Nanobody Substitutions Against Thioredoxin Domain-Containing Protein 17

The starting design is a 115-residue nanobody modelled with all three CDR loops against a partly helical, acid-rich face of thioredoxin domain-containing protein 17 from Tetranychidae.

Target, possibly one domain of the protein: MKKTTVSDHEQMLKAIQTASDCEKIWLLFTGKRDASGKSWCPDCDKAEPVISQCIQDYEKSHGGADNVALITIEIPRDEHKNLQNYYRTHKDIQLKCVPTLMLHGQLNMRLAEDNLTDPDLIKELLEQ

Starting nanobody: QVQLVESGGALVQPGGSLRLSCAASGFTASVYLARWYRQAPGKEREWVAGMIVGVDFRSYEDSVKGRFTISRDDARNTVYLQMNSLKPEDTAVYYCNVKRGEEYWGQGTQVTVSS

The two are predicted to dock like this:
Amino acid sequence: MKKTTVSDHEQMLKAIQTASDCEKIWLLFTGKRDASGKSWCPDCDKAEPVISQCIQDYEKSHGGADNVALITIEIPRDEHKNLQNYYRTHKDIQLKCVPTLMLHGQLNMRLAEDNLTDPDLIKELLEQ
Amino acid sequence: QVQLVESGGALVQPGGSLRLSCAASGFTASVYLARWYRQAPGKEREWVAGMIVGVDFRSYEDSVKGRFTISRDDARNTVYLQMNSLKPEDTAVYYCNVKRGEEYWGQGTQVTVSS
């Protein structure tokens, strides 16, 4: 997979445009991590190793999956608590919580929160 | 205690239709993996169709695409398999499977497609 981590919506839009040749673009909305790799979001920290392993397994079974992109969007706590933030109010995102993994362009193709600690759900979503 | 009760298996002629049901009780998850499997005599059990309940996603084995539809009735907590344009090779025992952490299987329902 082609992987990018961004920290604001302008970087997210540029990353999506850069990945426009990919057959699929996954968006992972997650709590911003500090230098130690921990985030303000305990659910995001719980989900991270599960998501990472599922992505690695997908890459192994799909020859590295170079036609697929993963864009990770790190959201500061204060921004997430703002109910008028870009991600919550964007008609094609409609973010409600973190973590959220969704397919770009498919509003309802998403898993959120504790559902992202179940590897069977993540693997099924990724195979769509 | 989780229980899955399958129904709707029958004998039908080629080209016919059936709807299988899988009624779940004692299952509290709102998002979970639901699947149909089938096993023909002398063969291994094979995956037929799947969905993530709570997400708008459905998938099918290649030989049933366009003929079979997996769906759910939220009010009845029931997963369905609509089978159209049935062929003799669809003859099997069909099993419902649900998974969220723990995995559960139904007892199976026999589908026979024969003239």
């Amino acid at each position: 997979m082609k992987k990018t981590t961004v920290s604001d919506h302008e970087q997210m839009l540029k990353a999506i445009q850069t990945a426009s040749d990919c057959e699929k673009i996954w968006l992972l909305f997650t709590g911003k991590r500090d230098a130690s790799g921990k985030s303000w979001c305990p659910d995001c920290d719980k989900a991270e190793p599960v998501i990472s392993q599922c992505i690695q397994d997908y890459e192994k079974s799909h020859g590295g999956a170079d036609n697929v992109a993963l864009i990770t969007i790190e959201i500061p706590r204060d921004e997430h608590k703002n109910l008028q933030n870009y991600y919550r109010t964007h008609k094609d995102i409609q973010l409600k919580c973190v973590p959220t993994l969704m397919l770009h362009g498919q509003l309802n193709m998403r898993l959120a929160e504790d559902n992202l600690t179940d590897p069977d759900l993540i693997k099924e979503l990724l195979e769509q | 205690q989780v229980q899955l009760v399958e129904s709707g298996g029958a004998l039908v002629q080629p080209g016919g239709s059936l709807r299988l049901s899988c009624a779940a009780s004692g299952f509290t998850a709102s998002v979970y993996l639901a699947r149909w499997y089938r096993q023909a005599p002398g063969k291994e059990r094979e995956w037929v169709a799947g969905m993530i309940v709570g997400v708008d996603f459905r998938s099918y084995e290649d030989s049933v695409k366009g003929r079979f539809t997996i769906s759910r009735d939220d009010a009845r907590n029931t997963v369905y398999l609509q089978m159209n344009s049935l062929k003799p090779e669809d003859t099997a025992v069909y099993y419902c499977n649900v998974k969220r952490g723990e995995e559960y299987w139904g007892q199976g329902t026999q589908v026979t497609v024969s003239s």

Numbering runs sequentially along each chain rather than by an antibody scheme. CDR1 lies against target Asn115 and Glu124. CDR2 covers the hydrophobic Met109, Leu121 and Leu125, while CDR3 reaches the acidic Asp114, Asp118 and Asp120. All structures and binding changes here are computed, not measured. Substitutions are always in the nanobody, and each variant is made from and compared with the best design so far.

What happens with S59A and K99N?

Prediction: A large loss. Ser59 in CDR2 hydrogen-bonds to target Glu124, and Lys99 in CDR3 forms a salt bridge with target Asp120. Alanine lacks the hydroxyl and asparagine the charge, so either could matter. The variant cannot be placed reliably.

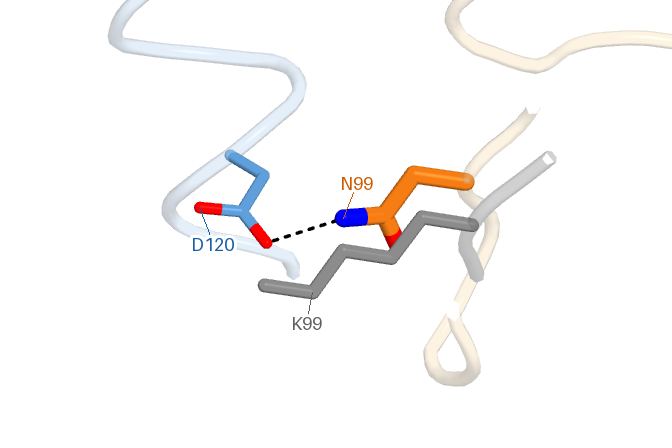
K99N beside target Asp120, with the old side chain gray, the new one orange and target residues blue. Here and below, any dashes link polar atoms that lie close in one sampled model; some don't hold up in repeat predictions, and the text doesn't count them.

How does R100L fare?

Prediction: It is predicted to bind far worse. Arg100 in CDR3 forms salt bridges with target Asp114 and Asp118, hydrogen-bonds to Asn115 and rests against Leu121. Leucine offers only hydrophobic contact, which probably explains why no dependable pose emerges.

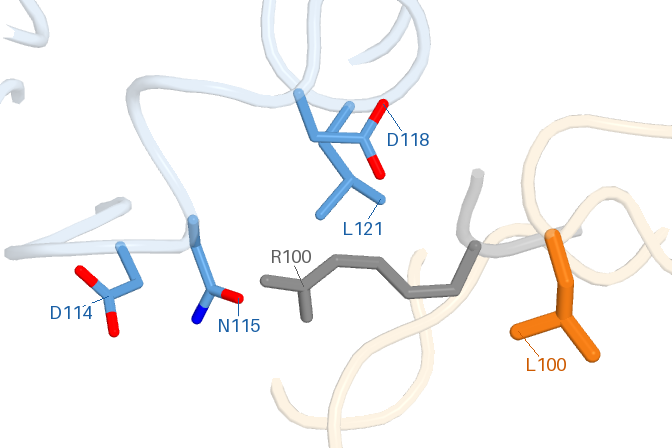
R100L with target Asp114, Asn115, Asp118 and Leu121.

What do V55R and G101K do together?

Prediction: They are expected to hurt. Val55 in CDR2 touches target Met109, and the backbone of Gly101 in CDR3 hydrogen-bonds to target Asp118. Both become long and positive, but the resulting pose is too uncertain to show which is responsible.

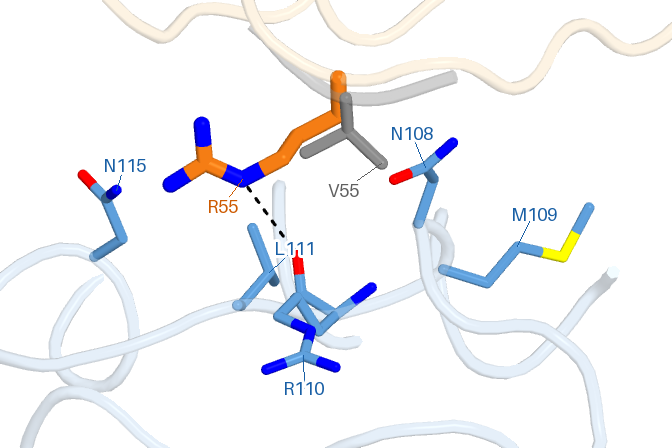
V55R near target Asn108, Met109 and Arg110.

What follows from Y32L with R100G?

Prediction: This is a much poorer predicted binder, with no settled pose. Tyr32 in CDR1 only grazes target Leu121, so the likelier cause is glycine removing the side chain that bridges target Asp114 and Asp118.

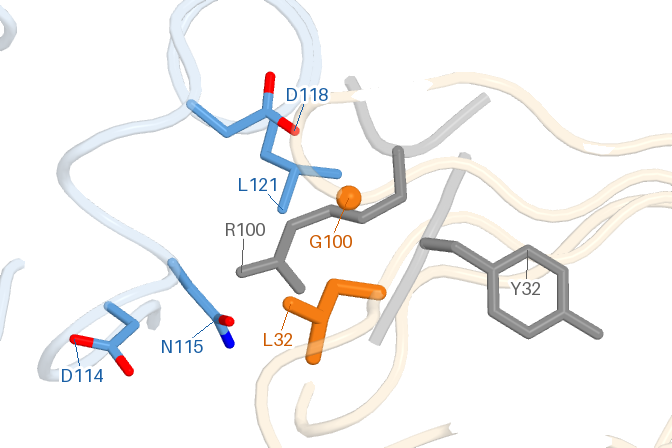
R100G and Y32L with target Asp114, Asn115, Asp118 and Leu121.

How do L33V and R100Y compare with the best design so far?

Prediction: The pair is predicted to be strongly deleterious. Valine shortens Leu33, a CDR1 residue resting against target Glu124. Tyrosine can donate a hydrogen bond but lacks Arg100's charge for the target aspartates. Either may contribute, and the binding geometry is unresolved.

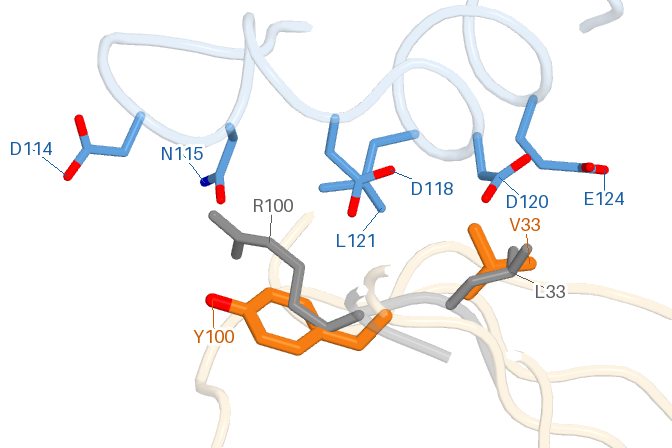
R100Y and L33V with target Asp114, Asp118, Leu121 and Glu124.

What about L33F alone?

Prediction: It is expected to hurt greatly. Phenylalanine preserves the hydrophobic character of Leu33, yet no reliable pose results. The larger, rigid ring may fit poorly against the target helix at Glu124.

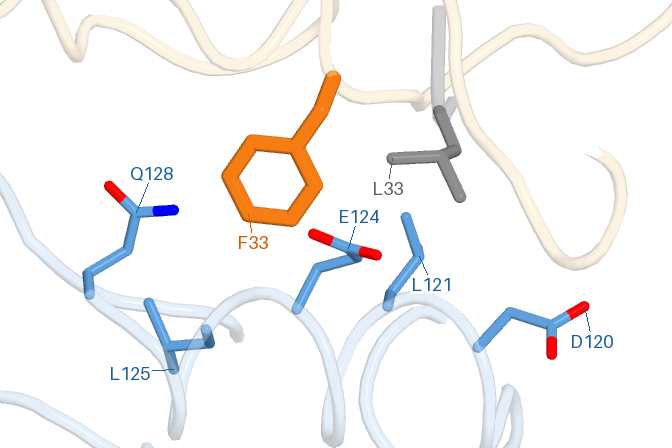
L33F beside target Asp120, Leu121 and Glu124.

What is the effect of V55W with R100V?

Prediction: Binding is predicted to be far worse, and placement is uncertain. Tryptophan adds bulk where Val55 meets target Met109, while valine cannot make Arg100's salt bridges. Given R100L, the missing arginine could suffice, leaving tryptophan's effect unknown.

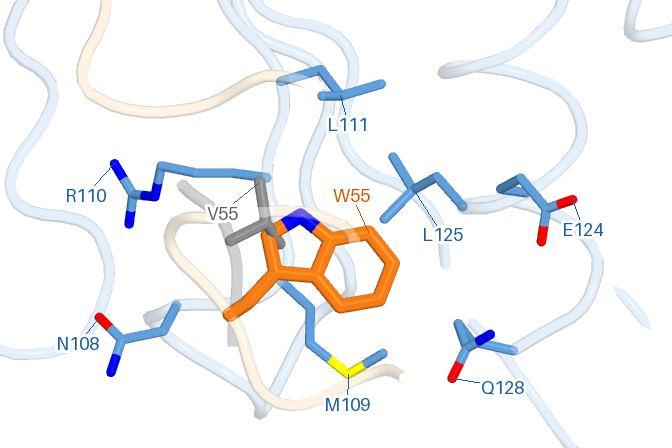
V55W near target Asn108, Met109 and Leu111.

Does R35V change the picture?

Prediction: It brings a large loss and no trustworthy pose. Arg35, at the end of CDR1, only brushes target Glu124, so direct contact explains little. It may offset nearby negative charge or support the nanobody's loops.

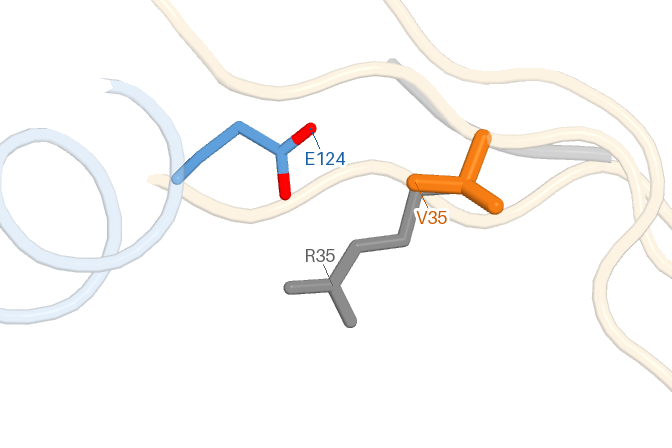
R35V with target Glu124.

How does the design respond to I52H and F57K?

Prediction: It becomes a much poorer predicted binder. In CDR2, Ile52 lies against target Leu121, Glu124 and Leu125, and Phe57 against target Met109, Glu124 and Gln128. Both replacements are more polar, and histidine may suit the leucines poorly, but no reliable pose is available to check.

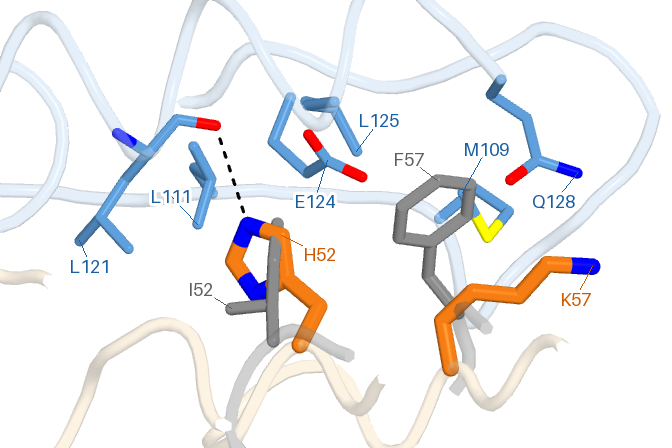
I52H and F57K with target Met109, Leu121, Glu124, Leu125 and Gln128.

What results from Y32N and K99Y?

Prediction: These are predicted to be highly deleterious, leaving the pose undefined. Asparagine removes the Tyr32 ring near target Leu121, and tyrosine cannot reproduce Lys99's salt bridge to target Asp120. That charge may matter, though it is never changed alone.

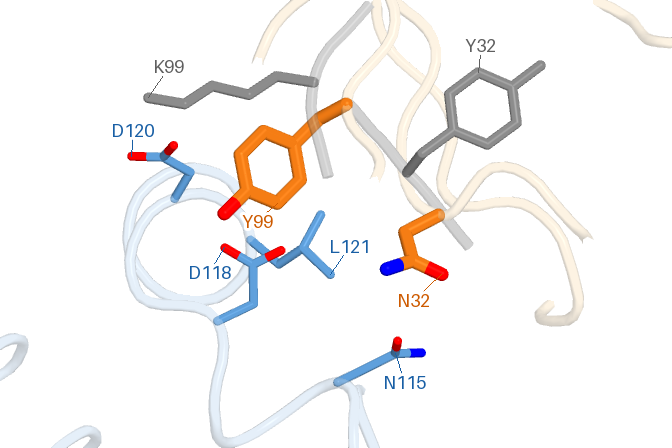
K99Y and Y32N with target Asp118, Asp120 and Leu121.

What does R100A do?

Prediction: A large loss, again without a dependable pose. Alanine cannot reach across target Asp114, Asn115 and Asp118. Since small and bulky replacements alike fare badly, arginine's charge and hydrogen bonding appear to be what counts.

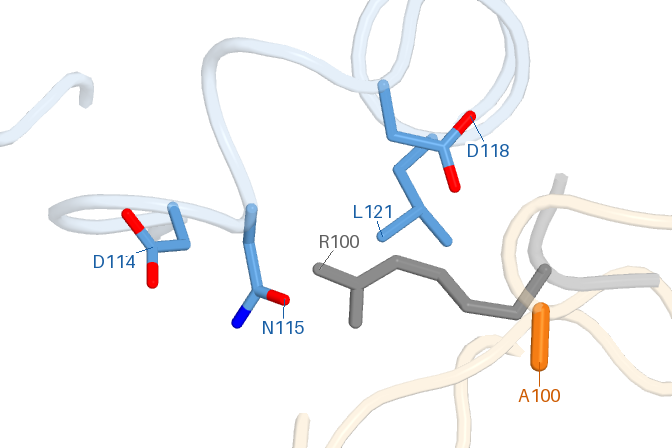
R100A with target Asp114, Asn115, Asp118 and Leu121.

How do V31H and G101R fare together?

Prediction: They are predicted to bind better. His31 in CDR1 keeps valine's contact with target Asn115 and adds a hydrogen bond. Arg101 trades glycine's backbone bond to target Asp118 for a snug contact there, a salt bridge with Asp114 and hydrogen bonds to Thr117. Both plausibly suit this polar patch, so they share the credit. This variant becomes the best design so far.

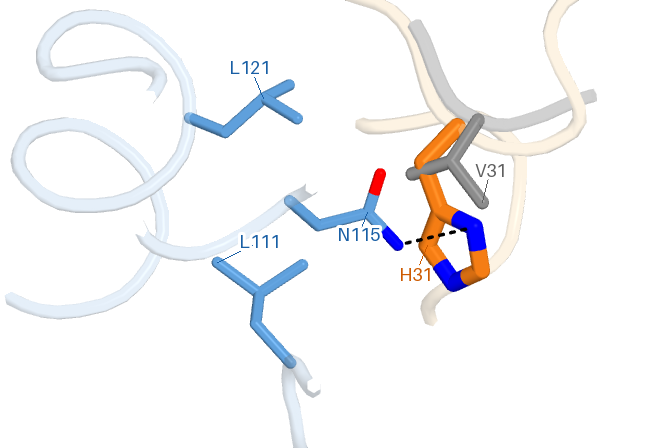
V31H beside target Leu111, Asn115 and Leu121.

What happens when L33F and F57V are added?

Prediction: They are expected to hurt badly, and the pose becomes uncertain. Leu33 now nestles against target Asp120, Leu121 and Glu124, where a ring may be too bulky. Valine also has less reach than Phe57 toward target Met109 and Gln128, though L33F was already damaging alone.

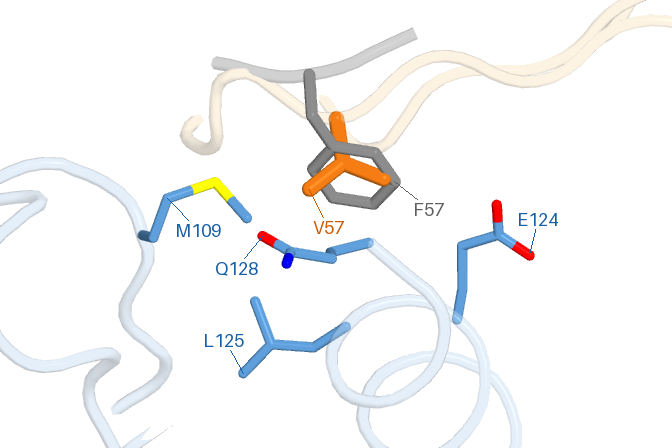
F57V with target Met109, Glu124 and Gln128.

What about L33K with D56N?

Prediction: This variant is predicted to bind far worse and cannot be positioned reliably. Lysine might pair with target Asp120 or Glu124, but it gives up leucine's branched fit against Leu121. Asp56 in CDR2 only skims target Asn108 and Met109, making position 33 the likelier cause.

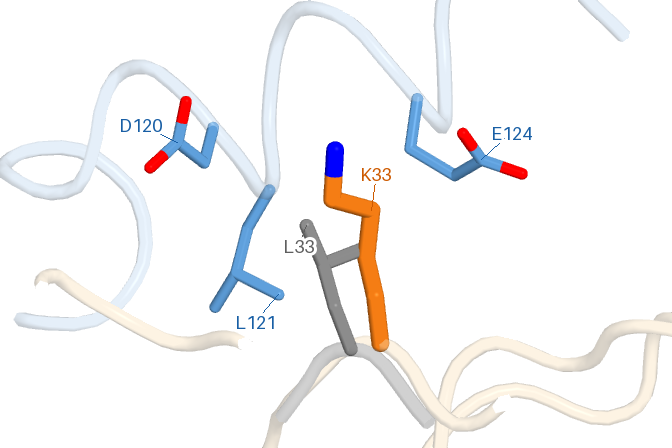
L33K beside target Asp120, Leu121 and Glu124.

What comes of L33N and S59K?

Prediction: A large loss, with the pose unresolved. Asparagine is close to leucine in size but polar, probably a poor match for target Leu121. Lysine lengthens Ser59, now only marginally in contact with target Glu124, and its share cannot be separated.

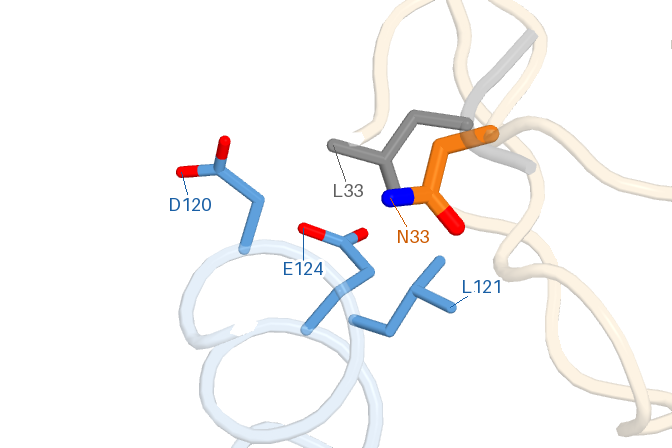
L33N, laid onto the earlier design's pose, with target Asp120, Leu121 and Glu124.

What does F57K do alone?

Prediction: It is predicted to be beneficial, and is carried forward. Lysine's long chain keeps phenylalanine's contacts with target Met109, Glu124 and Gln128, while its charged tip adds a salt bridge to Glu124, the likely source of the gain. This points to I52H as the earlier pair's problem, although the background differs.

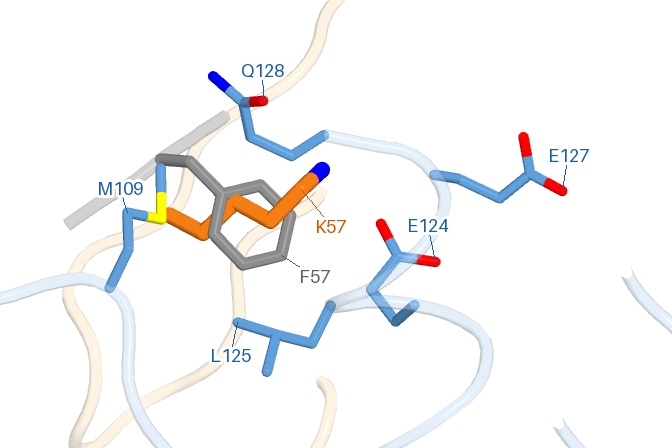
F57K with target Met109, Glu124 and Gln128.

How do S30D and I52F affect the design?

Prediction: They are expected to help, and both are kept. Ser30 in CDR1 has no consistent target contact, whereas Asp30 hydrogen-bonds to target Asn115. Ile52 by now touches target Glu124 and Leu125, and phenylalanine extends this to Leu111 and Leu121, plausibly filling the hydrophobic patch better. Neither is tested alone.

Nearby, His31 gains contact with target Leu111, and Arg101 gains a backbone hydrogen bond to target Asp118 while losing its bond to the Thr117 backbone. Lys57 loses its contact and salt bridge with target Glu124.

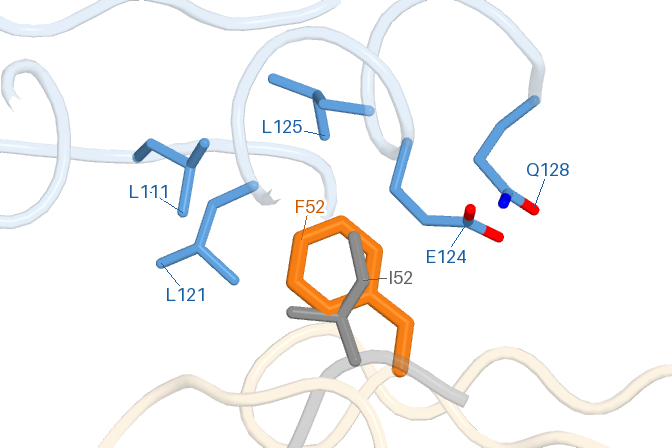
I52F with target Leu111, Leu121, Glu124 and Leu125.

What is the outcome of F52I with K57Y?

Prediction: This is a poorer predicted binder, and is not kept. Isoleucine gives up target Leu111 and Leu121, while tyrosine adds contact with target Glu124 but removes a positive charge. Asp30 loses its bond to target Asn115, and Arg101 reverses its exchange between target Thr117 and Asp118. Reduced hydrophobic coverage is a plausible cause, though tyrosine may contribute.

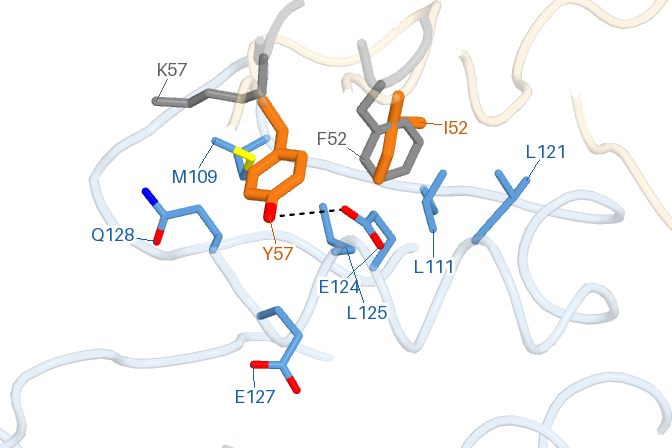
F52I and K57Y with target Met109, Leu111, Leu121, Glu124 and Gln128.

The best design overall carries S30D, V31H, I52F, F57K and G101R. It is predicted to bind far better than the start, and its interface is modelled with confidence.

Final nanobody: QVQLVESGGALVQPGGSLRLSCAASGFTADHYLARWYRQAPGKEREWVAGMFVGVDKRSYEDSVKGRFTISRDDARNTVYLQMNSLKPEDTAVYYCNVKRREEYWGQGTQVTVSS

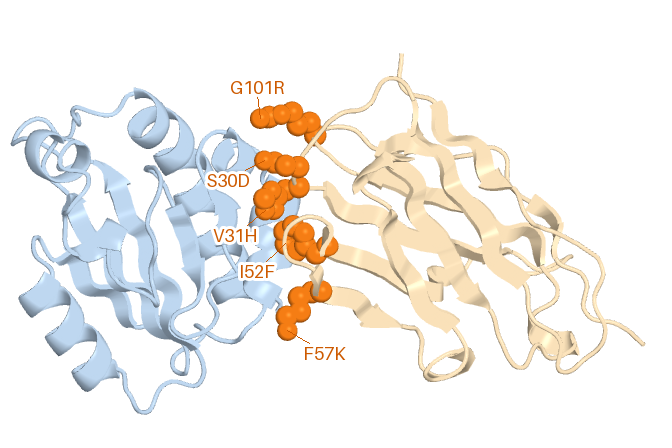
The final complex, with the target pale blue, the nanobody pale orange and substituted side chains as orange spheres.

Against the target's acidic residues, the predictions favor positive charge in CDR3. Arg100 bridges target Asp114 and Asp118, and Lys99 pairs with target Asp120. Arg101 contributes hydrogen bonds to target Asp114, Thr117 and Asp118, though its salt bridge is absent from the final model. Target Asn115 suits hydrogen-bonding partners such as Asp30 and His31.

On the hydrophobic patch, the predictions favor Phe52 across target Leu111, Leu121 and Leu125, with Leu33 against Leu121 and Glu124. Val55 and the long Lys57 cover target Met109. They disfavor replacing Arg100, Leu33 or the lightly contacting Arg35. With less certainty, since these changes come only in pairs, they also argue against uncharged residues at 99, histidine at 52 and bulky residues at 55.